Designing a nanobody against a bacterial BON domain-containing protein

Our target is a bacterial BON domain-containing protein, with this sequence: MKGKLEIKVEGILDIKWQDWFDGMAISYERDNTVLVGTVSDESHLHGILNRIRDLNLKLISVNPHEEN

Our starting binder is a nanobody, numbered sequentially rather than by an antibody scheme: QLQLVESGGGLVQAGGSLRLSCTASGRLGAVGWFRQGPGKEREFVASIIWSSGRTYYADSVKGRFTISRDNAKNTLYLQMNSLKSEDTAVYYCAKVTPFYSSSSSNGGYYVNVWGKGTRVTVSS

The predicted pose of the binder on its target:
């Protein structure tokens, strides 16, 4: 999968962890964290998902980021 | 249920060394050590991200304590050198999630699972 994505995780992740997520920016939606950024290929996506797992975070969703 | 079992605590003279171990029954991800001294709140000591080996330390232990892990044994370690009487505490292994916290004593972590603790006493 290639393109700009929104990856939502449960909880408010401290902003100091932004550099952990390889090209993704941290934003927030209600009581959740949304990682927003461009994913170059499936390997890049899997790397980000592994980094979420490595911090014991709960994945909510992965969606295309559509901004007009 | 994930279980965390600490060992290696004991009585040690100031200036001495001690190594704590924490054996886990499951996957750890982000994991660390906390401690509670007499009459004090539980406070963050050190953490490690299991996969990368990236480490974080409280200022009070930097340069004296080293956190590490052994994948084959699923075991977390805390090497404590140059021990001071102020290091006297019950030490806890913990699985953690780095959620935002205004409290500095938790090191920016929510604790998902606590170990049972191991006592360290540093005599002068």
């Amino acid at each position: 999968m290639k393109g700009k994505l929104e990856i939502k995780v449960e909880g408010i992740l401290d902003i100091k962890w932004q550099d952990w997520f390889d090209g993704m920016a941290i934003s927030y939606e209600r009581d959740n964290t949304v990682l927003v950024g461009t994913v170059s290929d499936e390997s890049h996506l899997h790397g980000i998902l592994n980094r979420i797992r490595d911090l014991n975070l709960k994945l909510i969703s992965v969606n295309p980021h559509e901004e007009n | 249920q994930l279980q965390l079992v600490e060992s290696g605590g004991g009585l040690v003279q100031a200036g001495g060394s001690l190594r704590l171990s924490c054996t886990a029954s499951g996957r750890l991800g982000a994991v660390g050590w906390f401690r509670q001294g007499p009459g004090k709140e539980r406070e963050f000591v050190a953490s490690i991200i299991w996969s990368s080996g990236r480490t974080y330390y409280a200022d009070s232990v930097k340069g004296r304590f080293t956190i590490s892990r052994d994948n084959a044994k699923n075991t977390l370690y805390l090497q404590m050198n140059s021990l001071k009487s102020e290091d006297t505490a019950v030490y806890y292994c913990a699985k953690v999630t780095p959620f935002y916290s205004s409290s500095s004593s938790n090191g920016g972590y929510y604790v998902n699972v606590w170990g049972k603790g191991t006592r360290v006493t540093v005599s002068s």

Every structure and binding effect we discuss is computed, not measured.

We begin by changing the binder's Y to A at position 100. Predicted binding is about the same, so the starting design remains the incumbent, our best so far. The ring's contact with the target's D14 disappears, but the backbone hydrogen bond to the target's I12 survives, and the binder's T97 picks up the target's L57. A bond between backbones needs no particular side chain, which may be why the ring is dispensable.

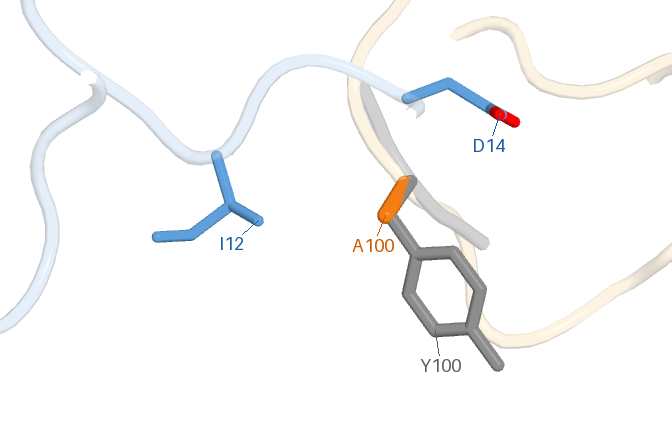
Y to A at position 100, with the old side chain in gray, the new one in orange and target residues I12 and D14 in blue. In every panel, a dashed line is a polar contact in that particular model; some don't hold up in repeat predictions, and the text doesn't count them.

Next come R to S at position 27 and S to G at position 52. Together they are expected to hurt, and we keep neither. Removing arginine ends a close approach to the target's like-charged R53, which sounds helpful. But neither new residue holds a steady contact, and the binder's S51 loses its hydrogen bond to the target's D54. Perhaps glycine loosens that loop, though we cannot separate the two mutations.

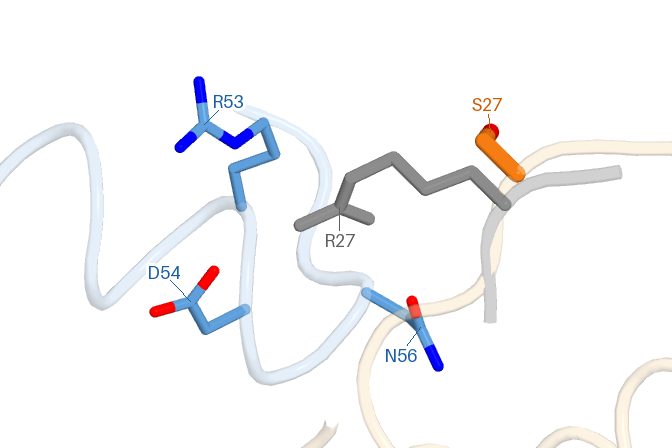
R to S at position 27, with target residues R53, D54 and N56.

Now take I to N at position 49 with Y to F at position 109. This mutant is predicted to bind far more weakly, and the incumbent stays. Originally, I49 lies against the target's helical tryptophans W17 and W20, and Y109 also meets W17. The mutant cannot be placed reliably on the target, so we have no new contacts to read. A polar amide is plausibly a poor partner for those rings, although the missing tyrosine hydroxyl may matter too.

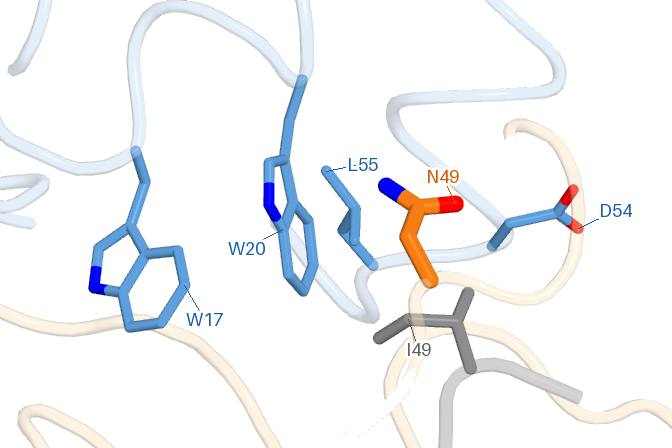
I to N at position 49, with target residues W17, W20, D54 and L55.

What about A to L at position 30 with N to T at position 106? The pair is expected to help, and this mutant becomes the incumbent. Like alanine, L30 hydrogen bonds through its backbone to the target's D54 and N56, but its longer side chain also reaches the target's W17 and L55. Position 106 makes no lasting contact before or after, and the binder's P98 loses a backbone bond to the target's D14. Added hydrophobic burial is the likely explanation, though leucine is not tested alone.

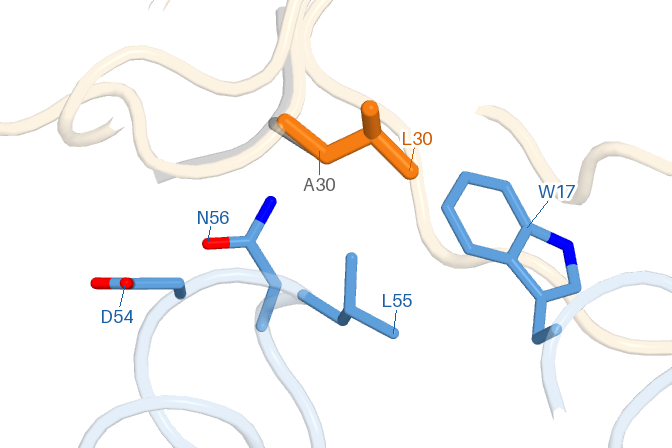
A to L at position 30, with target residues W17, D54, L55 and N56.

On that background we try G to S at position 29. The predicted loss is large, so glycine stays. Where glycine only grazes the target's D54 and N56, serine presses against D54. The binder's L28 and L30 lose their backbone bonds to N56, and its R27 loses a hydrogen bond to the backbone of the target's R53. New bonds form elsewhere, including from the binder's T97 and N112 to N56, but apparently do not compensate. This loop may need glycine's small size or unusual backbone freedom.

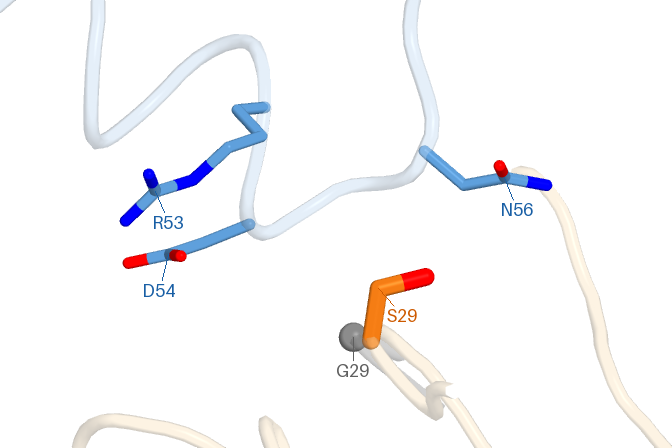
G to S at position 29, with target residues R53, D54 and N56.

Our next mutant combines S to A at position 52 with Y to A at position 100. It outperforms the incumbent in silico, and both mutations go forward. A52 rests on the target's W20 as serine did, A100 keeps the backbone bond to the target's I12, and the binder's P98 regains its bond to the target's D14. Since the change at 100 was neutral earlier, we might suspect that a methyl group suits tryptophan better than a hydroxyl does. The background has changed, however, so that remains an inference.

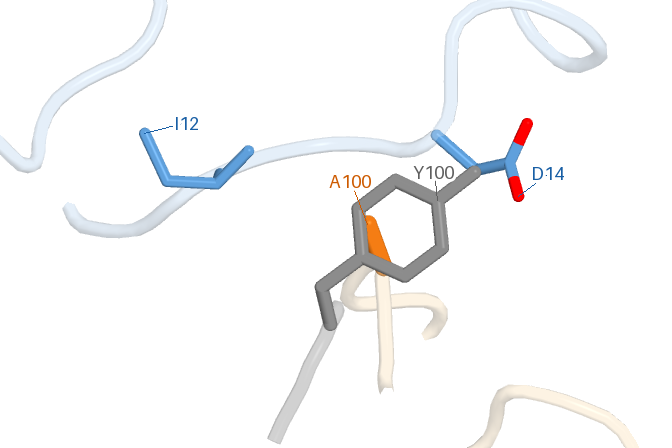
Y to A at position 100, with target residues I12 and D14.

Consider L to S at position 28 with L to D at position 30. This is expected to be a much weaker binder, and we set it aside. In the incumbent, both leucines bond through their backbones to the target's N56, and L30 lies against the target's W17 and L55. No trustworthy arrangement emerges for the mutant. Burying a carboxylate on that hydrophobic patch, close to the target's acidic D54, would probably be costly, whatever serine contributes.

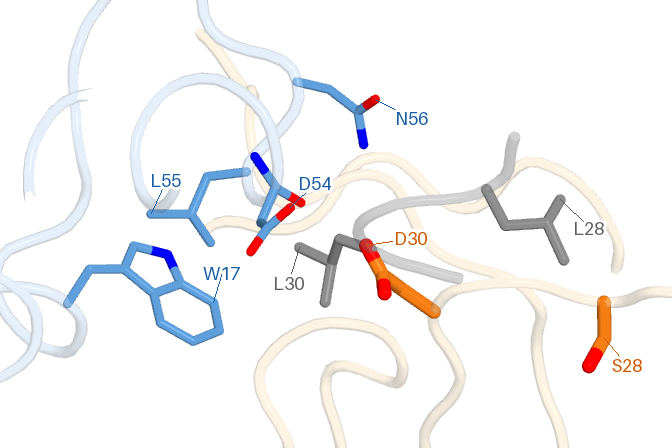
L to D at position 30 and L to S at position 28, with target residues W17, D54, L55 and N56.

Then we have L to E at position 28 with Y to W at position 56. The mutant underperforms badly in silico and is dropped. The new tryptophan meets the target's W17, just as tyrosine did. At 28, the backbone bond to the target's N56 is lost, and the binder's G29 makes one instead. The binder's R27 also loses its hold on the target's R53 and its salt bridge to D54. That suggests a displaced loop around position 28, without clearing the bulkier ring of blame.

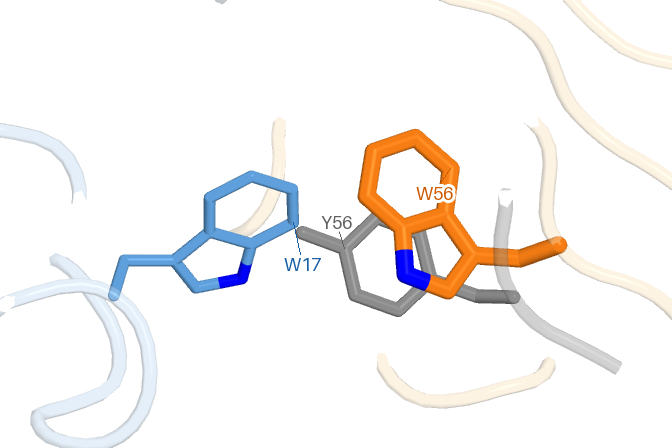
Y to W at position 56, with target residue W17.

We move to K to T at position 95 with V to G at position 96. These are expected to hurt greatly, so the incumbent holds. Lysine lies along the target's N56, which the shorter threonine scarcely reaches. G96 keeps the backbone bond to N56 and the binder's T97 moves against that residue, but the binder's L28 loses its bond there, as does R27 with the target's R53. Lost packing and a more flexible backbone could both unsettle this region.

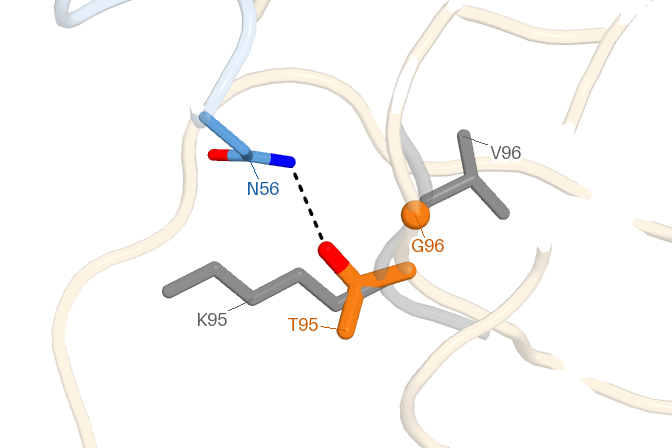
V to G at position 96 and K to T at position 95, with target residue N56.

Now try A to R at position 100. Predicted binding is essentially unchanged, and alanine stays. Arginine preserves the backbone bond to the target's I12 and adds packing against its I12, D14 and Y28, while the binder's P98 loses its bond to D14. Touching more of the target does not automatically improve a design.

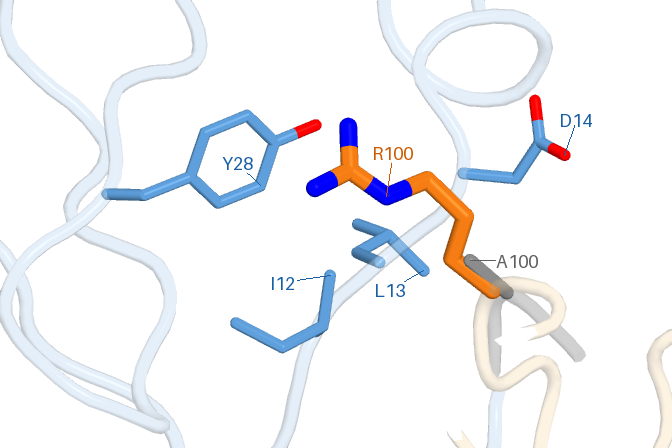
A to R at position 100, with target residues I12, L13, D14 and Y28.

The next mutant carries A to S at position 52 and V to I at position 96. It is predicted to bind more weakly, and we discard it. I96 retains the backbone bond to the target's N56, but serine only brushes the target's W20, and the binder's R54 loses its salt bridge to the target's D19. This fits a preference for alanine at 52, although the extra bulk at 96 could also contribute.

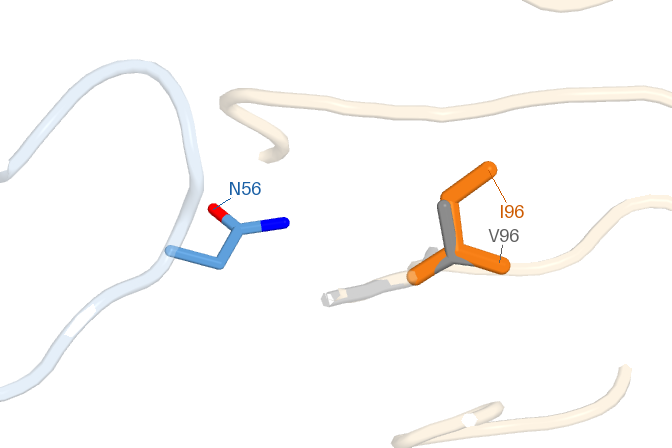
V to I at position 96, with target residue N56.

Suppose we change A to I at position 100. The result is roughly a tie in silico, leaving the incumbent in place. Isoleucine contacts the target's I12, L13 and D14 and keeps the backbone bond to I12. Elsewhere, the binder's T97 gains a bond to the target's N56 while P98 loses its bond to D14. Very different side chains fare alike at 100, suggesting that the backbone does the work.

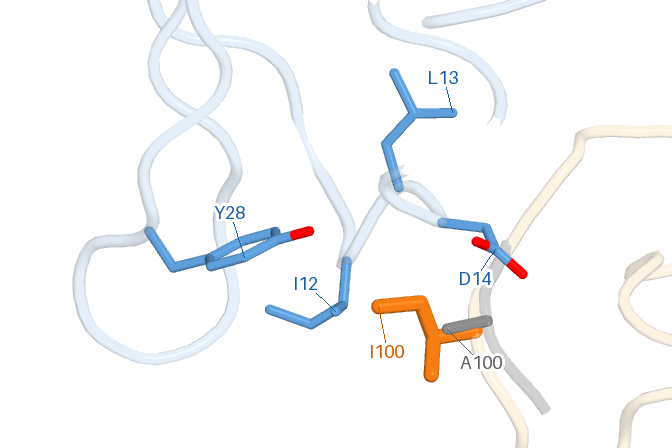
A to I at position 100, with target residues I12, L13, D14 and Y28.

Here is T to S at position 97. It brings a predicted loss, so we keep threonine. T97 lightly touches the target's L55, N56 and L57, whereas serine, lacking the methyl group, makes no steady contact. The binder's R27 also leaves the target's R53, and new contacts with the target's I12 and K16 do not appear to make up the difference. Threonine's branching may help hold the loop in shape.

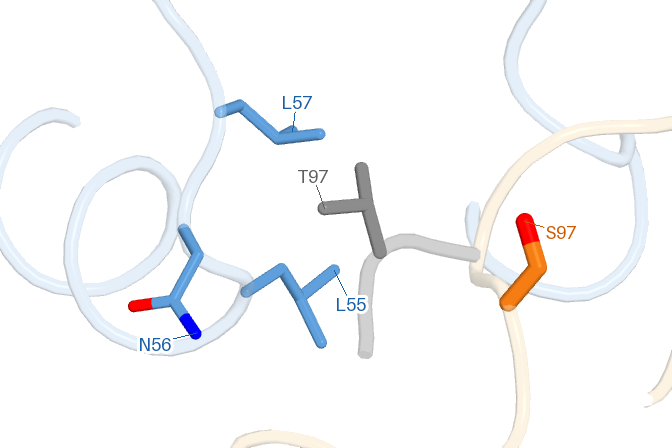
T to S at position 97, with target residues L55, N56 and L57.

We turn to S to M at position 51 with Y to Q at position 109. We expect a far weaker binder from the prediction, and neither mutation is kept. Methionine cannot reproduce serine's hydrogen bond to the target's D54. Glutamine gives up tyrosine's packing on the target's W17 and merely skims its K16. The binder's R27 again leaves the target's R53, although P98 and F99 gain contacts. Each mutation removes a plausible anchor, so either could be responsible.

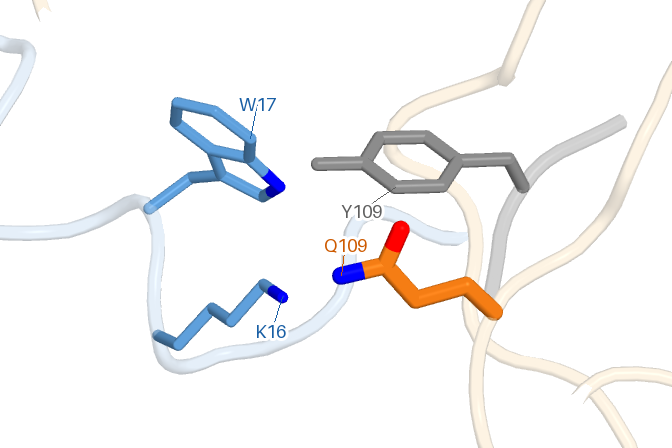
Y to Q at position 109, with target residues K16 and W17.

Next is F to I at position 99. This mutant is predicted to bind more tightly and takes over as the incumbent. Phenylalanine lies against the target's E10, G11 and L57, while isoleucine sits on G11 and I12. The binder's T97 now packs against L57 and bonds to the backbone of the target's N56, though P98 loses its bond to the target's D14. Here a single mutation earns the credit, perhaps because a smaller hydrophobic side chain lets T97 settle in.

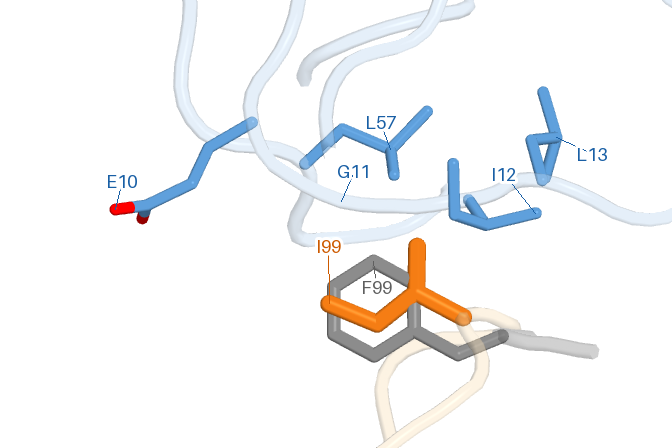
F to I at position 99, with target residues E10, G11, I12, L13 and L57.

Now consider L to I at position 30 with S to G at position 51. The predicted loss is severe, and the incumbent stands. L30 had been covering the target's W17 and L55, and S51 bonding to the target's D54. The mutant's placement is too uncertain for contacts to explain the result. Isoleucine branches nearer the backbone and may fit differently, while glycine has no hydroxyl to offer.

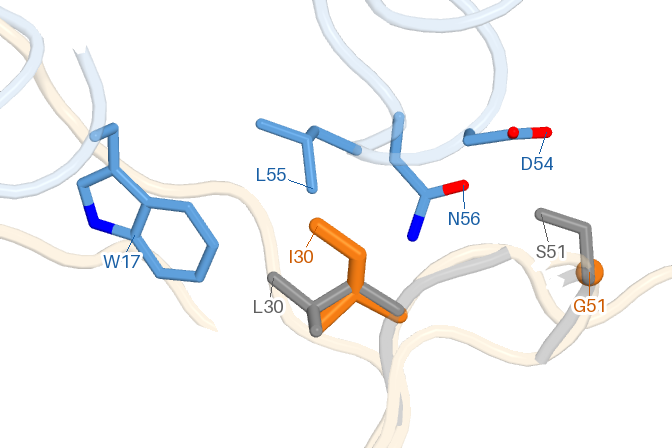
L to I at position 30 and S to G at position 51, laid onto the earlier design's pose, with target residues W17, D54, L55 and N56.

Take I to F at position 99 with A to Y at position 100. This mutant underperforms in silico and is not adopted. Phenylalanine keeps contact with the target's G11 but loses isoleucine's packing on I12, while tyrosine preserves the backbone bond to I12. Given the tolerance we have seen at 100, position 99 is the likelier cause.

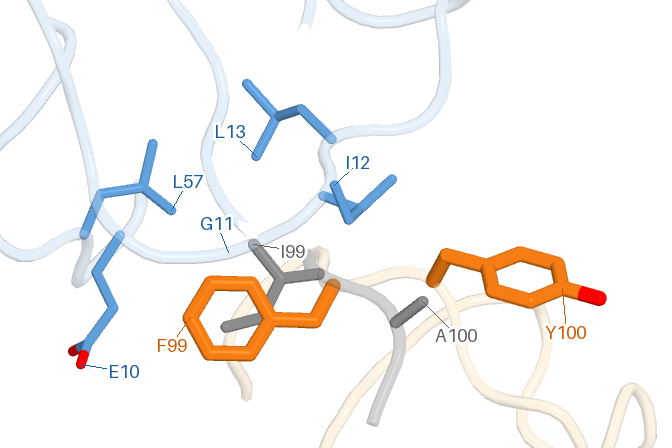
I to F at position 99 and A to Y at position 100, with target residues E10, G11, I12, L13 and L57.

Our best design therefore carries A to L at position 30, S to A at position 52, F to I at position 99, Y to A at position 100 and N to T at position 106. It is predicted to bind far more tightly than the start, with a confidently modelled interface.

Here is its sequence: QLQLVESGGGLVQAGGSLRLSCTASGRLGLVGWFRQGPGKEREFVASIIWSAGRTYYADSVKGRFTISRDNAKNTLYLQMNSLKSEDTAVYYCAKVTPIASSSSSTGGYYVNVWGKGTRVTVSS

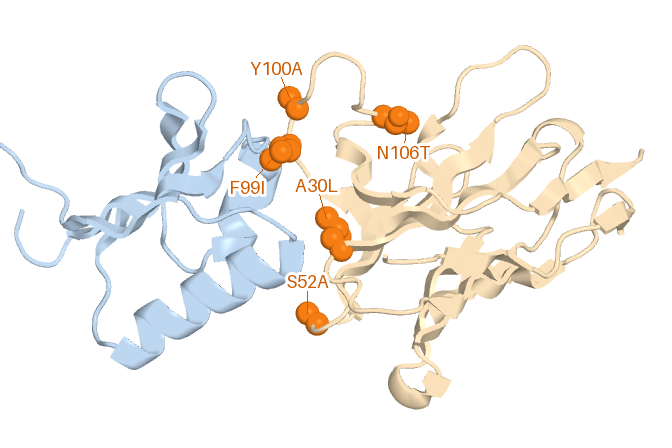
The whole final complex, with the target in pale blue, the binder in pale orange and the side chains that differ from the start as orange spheres.

So what does this target want? The predictions favor hydrophobic cover over its W17, W20 and L55. The binder supplies that with leucine at 30, isoleucine at 49, alanine at 52, proline at 98 and tyrosines at 56 and 109. Around the target's D54 and N56, they favor well-placed hydrogen bonds, from the binder's R27, a small hydroxyl at 51, threonine at 97 and the backbone at 28, 30 and 96, with G29 and K95 alongside. Against the target's G11 and I12, they prefer isoleucine to phenylalanine at 99, while 100 offers a backbone bond and accepts varied side chains.

The predictions argue against polar or charged replacements facing the tryptophans, against giving up the hydroxyl at 51, and against disturbing the binder's residues 27 to 30 or 95 to 97. Much of that evidence comes from paired mutations, so the firmest individual preferences are for glycine over serine at 29, threonine over serine at 97 and isoleucine over phenylalanine at 99.